Engineering a nanobody against a Pontibacter DUF4296 protein

The target was a DUF4296 domain-containing protein from Pontibacter, possibly a single domain of it: MIPQPKMVRILADIHTVEALIEQHVSYPDTALMVFNKEQADILEKHGVKQEEFKATYDYYLNHIAEMDKLYEIVVDTLSVRESKEQAAQGIQPQEQDPAPAGPVPPTVN

The starting binder was a 119-residue nanobody: EVQLVESGGGVVQPGRSLRLSCAASGFTVRYNYMSWVRQAPGKGLEWIGDISPIGSIRYNPSLKSLVTISRDDSTNTLYLQMNSLRAEDTAIYYCAKSEFISRFVFTLWGKGTLVTVSS

Folding the sequences together gives this model.
């Protein structure tokens, strides 16, 4: 079982790469190939096997209250990363909090 | 008992709008990649879009202006809003679940709901 702090970093890395692929790769087949490679690289960087990550994610899927807490931290981490990246590029950060529980509007396209 | 059930299909006139629903049972939709996929008669599967565990929504670029995906976590239901329907949008519409690590590898499919766009 991957410790929560490492799980947060892995998930934040995966969702960061996911956003970059969405910005640069339009077609699903190409996006899938790039995403699969980048995800494998992220797991290798953190010294985690795919089976270990899957087992940990499945644990959280069966313990939704813990998954809610995990993803709250992941979303906060992503918001901080987005703000830092925008500042480094000279882009003003948007005033958006992490998505609330419930339906997510398509404003993050 | 894990399943996806699509609904809301039917016959509609060109130019009209239609909202499809996908009710999930046996698992929590929120933390899975959920997709809408369609298959027109005699054609292959066409991915419409998906929604991620963080709530990010992605669309097939060719359909982006015509569709809206949303998710209601309180009812464990996925939605597809389709606007300005054309005859070529006639298809069986499926919702599908993929495991987080195997995005675009759909491990659970609904039975589909038929949309026919016809004068």

The site was mostly helical. Binder CDR1 lay against target I64, M67, D68 and Y71 and reached E18, while CDR2 met target H15, E22, Y71 and L78. CDR3 covered a largely hydrophobic patch including target L11, I14, L43, F53 and Y57. Numbering is sequential along each chain and follows no antibody scheme.

All structures and binding outcomes described here were computed, and none came from an assay. Each mutant was made from the current lead, initially the starting nanobody, and compared with it.

1. Per the model, P53I+E99Q+I101H probably lowered affinity greatly. In the current lead, binder P53 packed against target H15 and Y71, binder E99 formed a salt bridge with target K54, and binder I101 lay among target Q39, L43, Q50 and F53. The mutant could not be placed reliably on the target, and the loss could not be assigned to any one mutation.

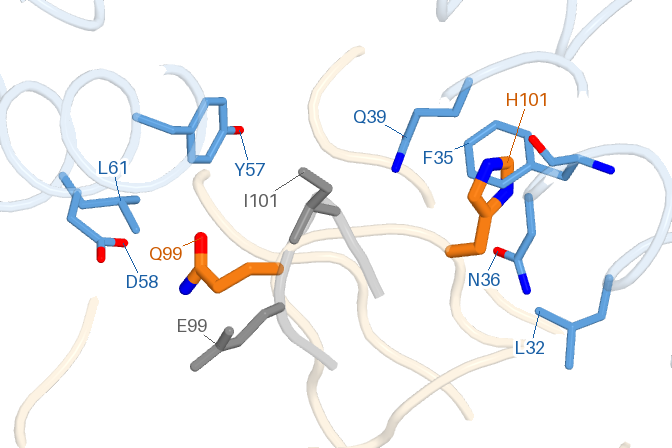
I101H and E99Q laid onto the earlier pose near target F35, Q39 and Y57, with old side chains gray, new ones orange and target residues blue. In every panel, a dashed line is a polar contact in that particular model; the description keeps to bonds found in a majority of the models.

2. I54L+I57T+I101L produced tighter predicted binding than the current lead. In CDR2, L54 kept target H15 and Y71 but left L78, and T57 grazed target E22 where isoleucine had made no steady contact. In CDR3, L101 retained the backbone hydrogen bond to target Q39 and packing against L43, Q50 and F53. These small differences did not clearly explain the gain. All three mutations were carried forward.

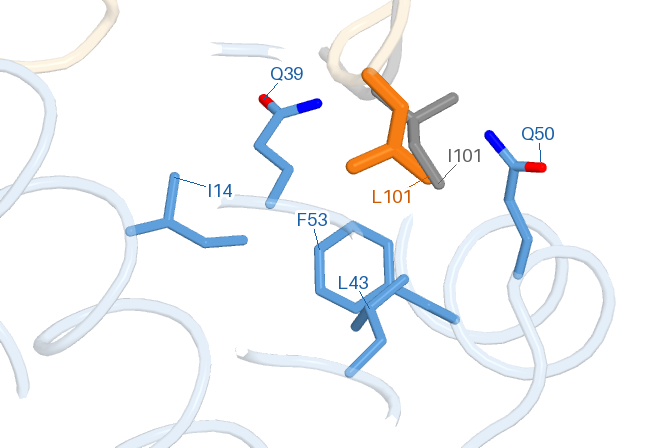
I101L beside target Q39, L43, Q50 and F53.

3. The modelled affinity of N32F+F100I+F104Y trailed that of the current lead. Binder F32 in CDR1 made fuller contact with target L61, and binder Y104 in CDR3 stayed on target L32. Binder I100, however, gave up target L11, I14, H15 and F53, touching only Y57 and L61. The pose shifted, and binder Y33 lost its hydrogen bond to target E18. Removal of the F100 ring was a plausible cause, though not an isolated one.

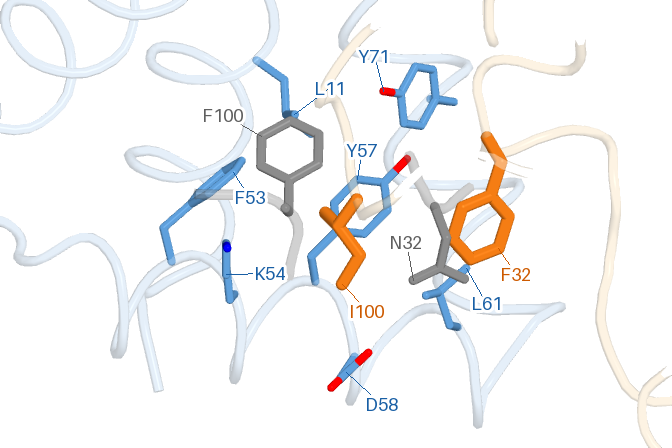
F100I and N32F near target L11, F53, Y57 and L61.

4. L101V probably weakened binding severely, according to the model. Valine preserved the backbone hydrogen bond to target Q39 and packing on Q50 and F53, but exchanged contact with L43 for K54. The shorter, beta-branched side chain may have filled this hydrophobic patch less well.

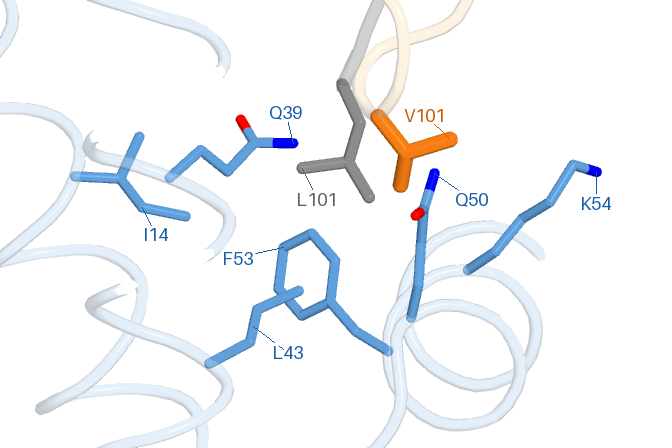
L101V among target L43, Q50, F53 and K54.

5. Y31I gave much looser computed binding than the current lead. This CDR1 tyrosine had packed against target M67 and Y71 and hydrogen-bonded to D68, with its backbone bonded to target Y57. With isoleucine, no dependable pose emerged. The aromatic ring, its hydroxyl or both apparently helped to anchor the loop.

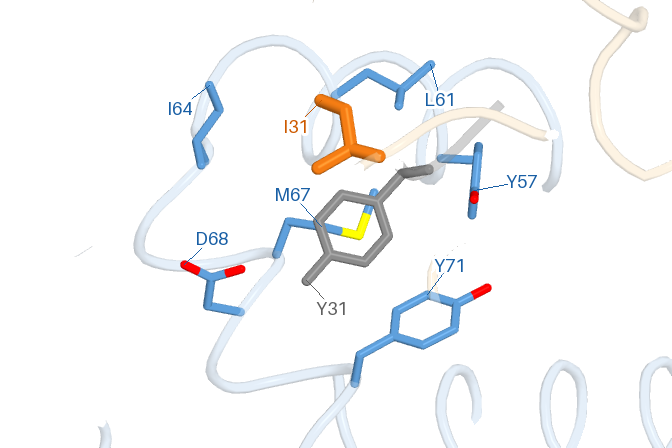
Y31I beside target Y57, M67, D68 and Y71.

6. The affinity predicted for D50R+R58Y+L101K fell far below that of the current lead. In CDR2, R50 formed new salt bridges with target E18 and E22, while Y58 traded a salt bridge to E22 for wider packing and hydrogen bonds to the target backbone at V25, S26 and Y27. Binder K101 left its hydrophobic patch and only brushed target L32 and Q39. The pose moved, separating binder T28 from target I64. The cost of placing a charge at position 101 may have outweighed the new contacts.

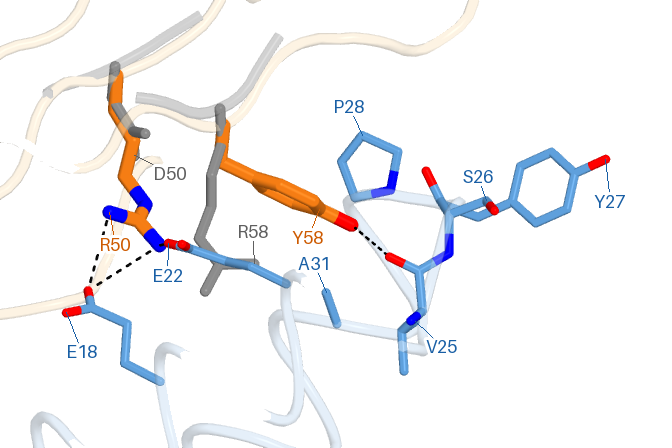
R58Y and D50R near target E18, E22 and V25 through P28.

7. The model indicated that Y31L+D50G+F104K probably reduced affinity sharply. Leucine could not reproduce the hydrogen bond from binder Y31 to target D68, and lysine replaced a ring that had rested on target L32. Binder D50 had made no steady contact. The mutant's placement was uncertain, as with Y31I, although any of the three mutations could have contributed.

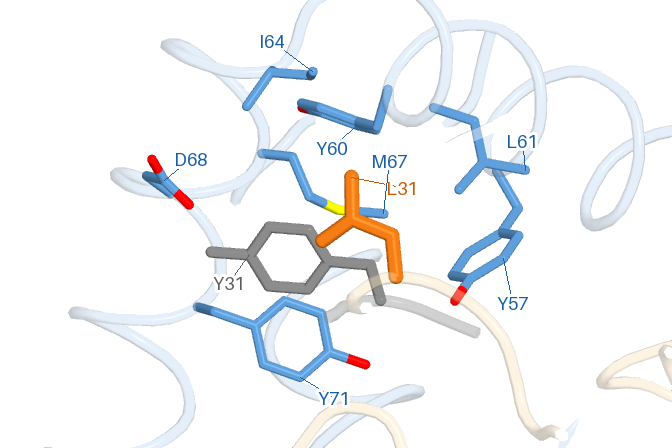
Y31L near target I64, M67, D68 and Y71.

8. L101I produced looser predicted binding than the current lead. The restored isoleucine touched target Q39, Q50 and F53, but lacked leucine's contact with L43 and its backbone hydrogen bond to Q39. Because the two residues are isomers, this reversion suggested that branching mattered, and that L101 had contributed to the gain in mutant 2.

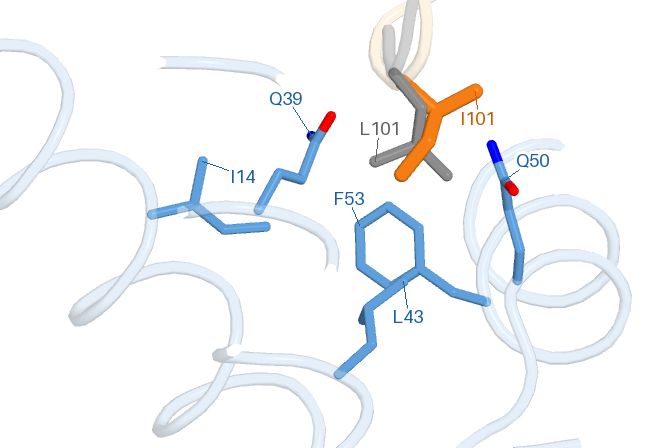
L101I with target Q39, L43, Q50 and F53.

9. The computed affinity of L101F fell short of the current lead's. Phenylalanine kept only the packing on target F53, losing L43, Q50 and the backbone hydrogen bond to Q39. Hydrophobicity alone thus seemed insufficient, perhaps because a rigid ring fitted poorly where leucine had sat.

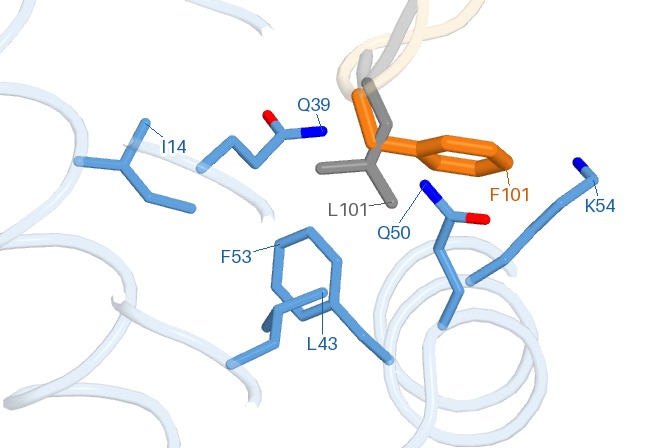
L101F beside target Q39, L43 and F53.

10. Per the model, Y31F probably caused a large drop in affinity. Phenylalanine retained the backbone hydrogen bond to target Y57 and packed against I64, M67, D68 and Y71, but the hydrogen bond to D68 disappeared and the pose shifted. Since only a hydroxyl had been removed, its bond to the carboxylate probably helped to position CDR1.

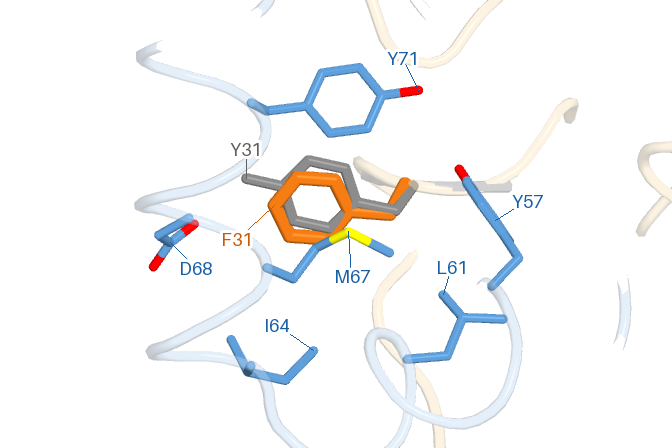
Y31F among target I64, M67, D68 and Y71.

11. S52N+L54T+F100W yielded weaker modelled binding than the current lead. In CDR2, N52 hydrogen-bonded to target E18, which serine had only grazed, while T54 lost target Y71. Binder W100 kept target I14 and F53 and gained a backbone hydrogen bond to Q39, but relinquished L11, H15 and Y57. Neighboring binder L101 also lost target F53. The added polar contacts apparently did not repay the lost packing.

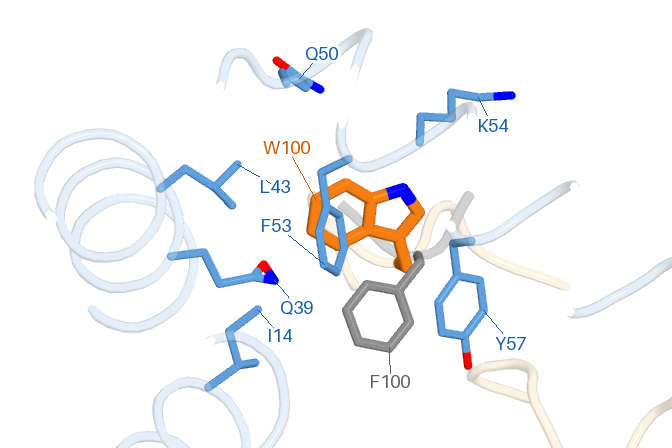
F100W near target I14, Q39, F53 and Y57.

12. The predicted affinity conferred by R58Y far exceeded that of the current lead. Arginine had packed against target E22 and formed a salt bridge with it. Tyrosine packed against target E22, V25 and A31 and hydrogen-bonded to the V25 backbone. Nearby, binder S52 and S56 gained hydrogen bonds to target E18, and framework P61 met target S26. A ring tipped with a hydroxyl suits a loop offering both nonpolar surface and free backbone groups, and it probably seated CDR2 better. Its benefit had presumably been masked by the other mutations in mutant 6. R58Y was carried forward.

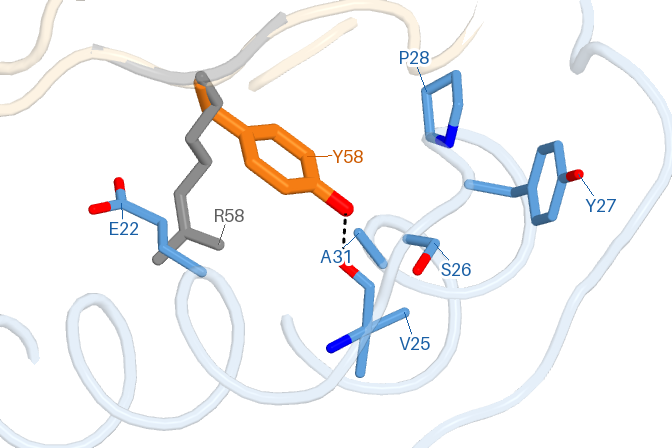
R58Y near target E22, V25, S26 and A31, with the old binder laid onto the new pose.

13. F100K probably lowered affinity greatly, by the model's estimate. Lysine formed a salt bridge with target D58 and lay against Y57 and L61, but abandoned L11, I14, H15 and F53 as the pose shifted. An ion pair seemed a poor substitute for burying an aromatic ring.

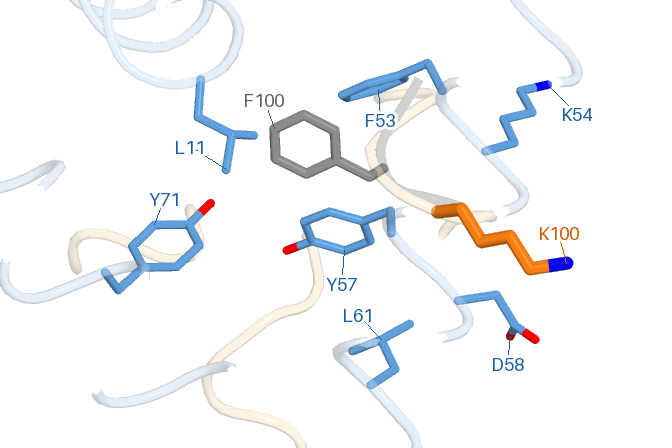
F100K beside target F53, Y57, D58 and L61.

14. Y58R+F104Y+F106P gave looser computed binding than the current lead. Binder R58 retained only target E22, the pose moved, and binder S52 and S56 lost their hydrogen bonds to the target. In CDR3, Y104 kept target L32 and exchanged A31 for F35, while position 106 still made no steady contact. Reversing R58Y was the likeliest cause, although the other mutations were not tested alone.

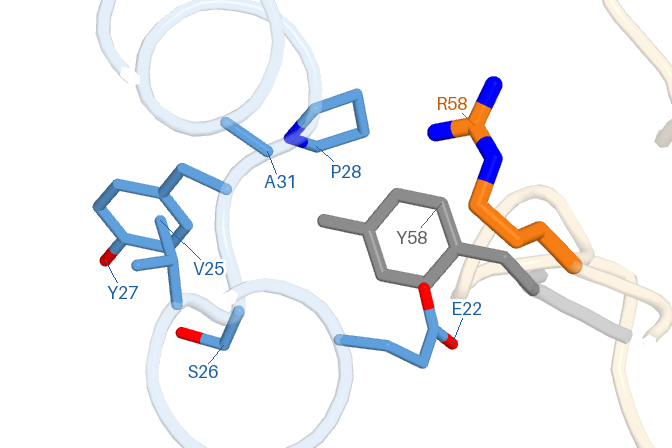
Y58R near target E22, V25 and A31.

15. The modelled affinity of F106V roughly equalled that of the current lead. Neither side chain made steady contact with the target, which probably explained the tolerance. Binder Y58 gained contact with target P28 and a hydrogen bond to the Y27 backbone, without evident benefit. The mutation was not kept.

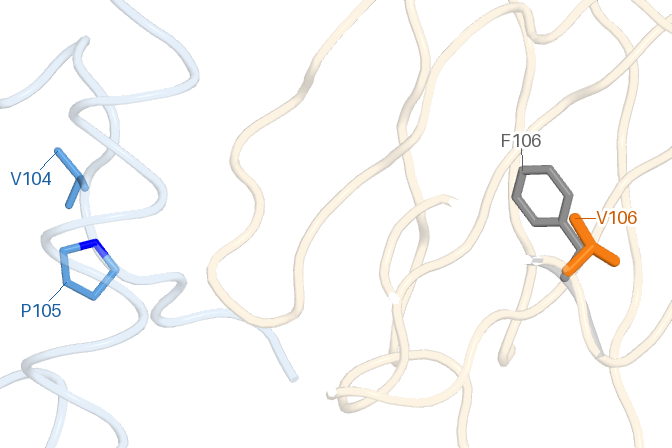
Binder F106V with target V104 and P105.

16. According to the model, F100R probably weakened binding severely. Arginine lost phenylalanine's hydrophobic contacts and lay against target K54, bringing positive charges together. The pose shifted, and a new salt bridge between binder R30 and target D68 apparently failed to compensate. As with F100K, lost packing was the likely problem, here perhaps compounded by repulsion.

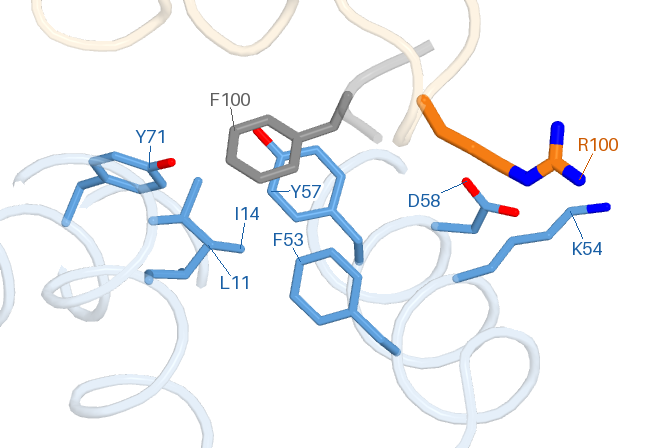
F100R near target L11, I14, F53 and K54.

The best design was mutant 12, which carried I54L+I57T+R58Y+I101L and had a confidently modelled interface. Its predicted binding was far stronger than that of the starting nanobody.

Final sequence: EVQLVESGGGVVQPGRSLRLSCAASGFTVRYNYMSWVRQAPGKGLEWIGDISPLGSTYYNPSLKSLVTISRDDSTNTLYLQMNSLRAEDTAIYYCAKSEFLSRFVFTLWGKGTLVTVSS

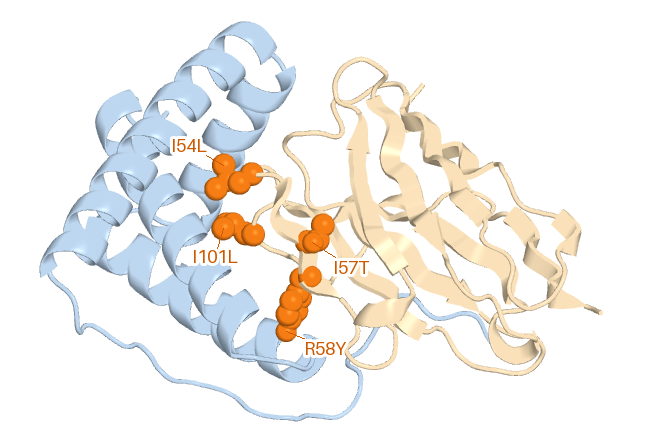
The final complex, with the target pale blue, the binder pale orange and side chains that differ from the start as orange spheres.

Overall, the predictions favored anchors in all three binder loops. In CDR1, they favored tyrosine at 31, with its ring on target M67 and Y71 and its hydroxyl at D68. In CDR2, they favored tyrosine at 58 against the target loop around V25, accompanied by hydrogen bonds from binder Y33, S52 and S56 to target E18. In CDR3, they favored phenylalanine at 100 against target L11, I14, H15, F53 and Y57, followed by leucine at 101 against target Q50 and F53, its backbone bonded to Q39. Binder position 106 tolerated valine.

The predictions disfavored removing the hydroxyl at binder position 31, placing a positive charge at 100, and replacing L101 with a beta-branched or aromatic residue. New salt bridges did not rescue any mutant that had given up the hydrophobic packing of CDR3.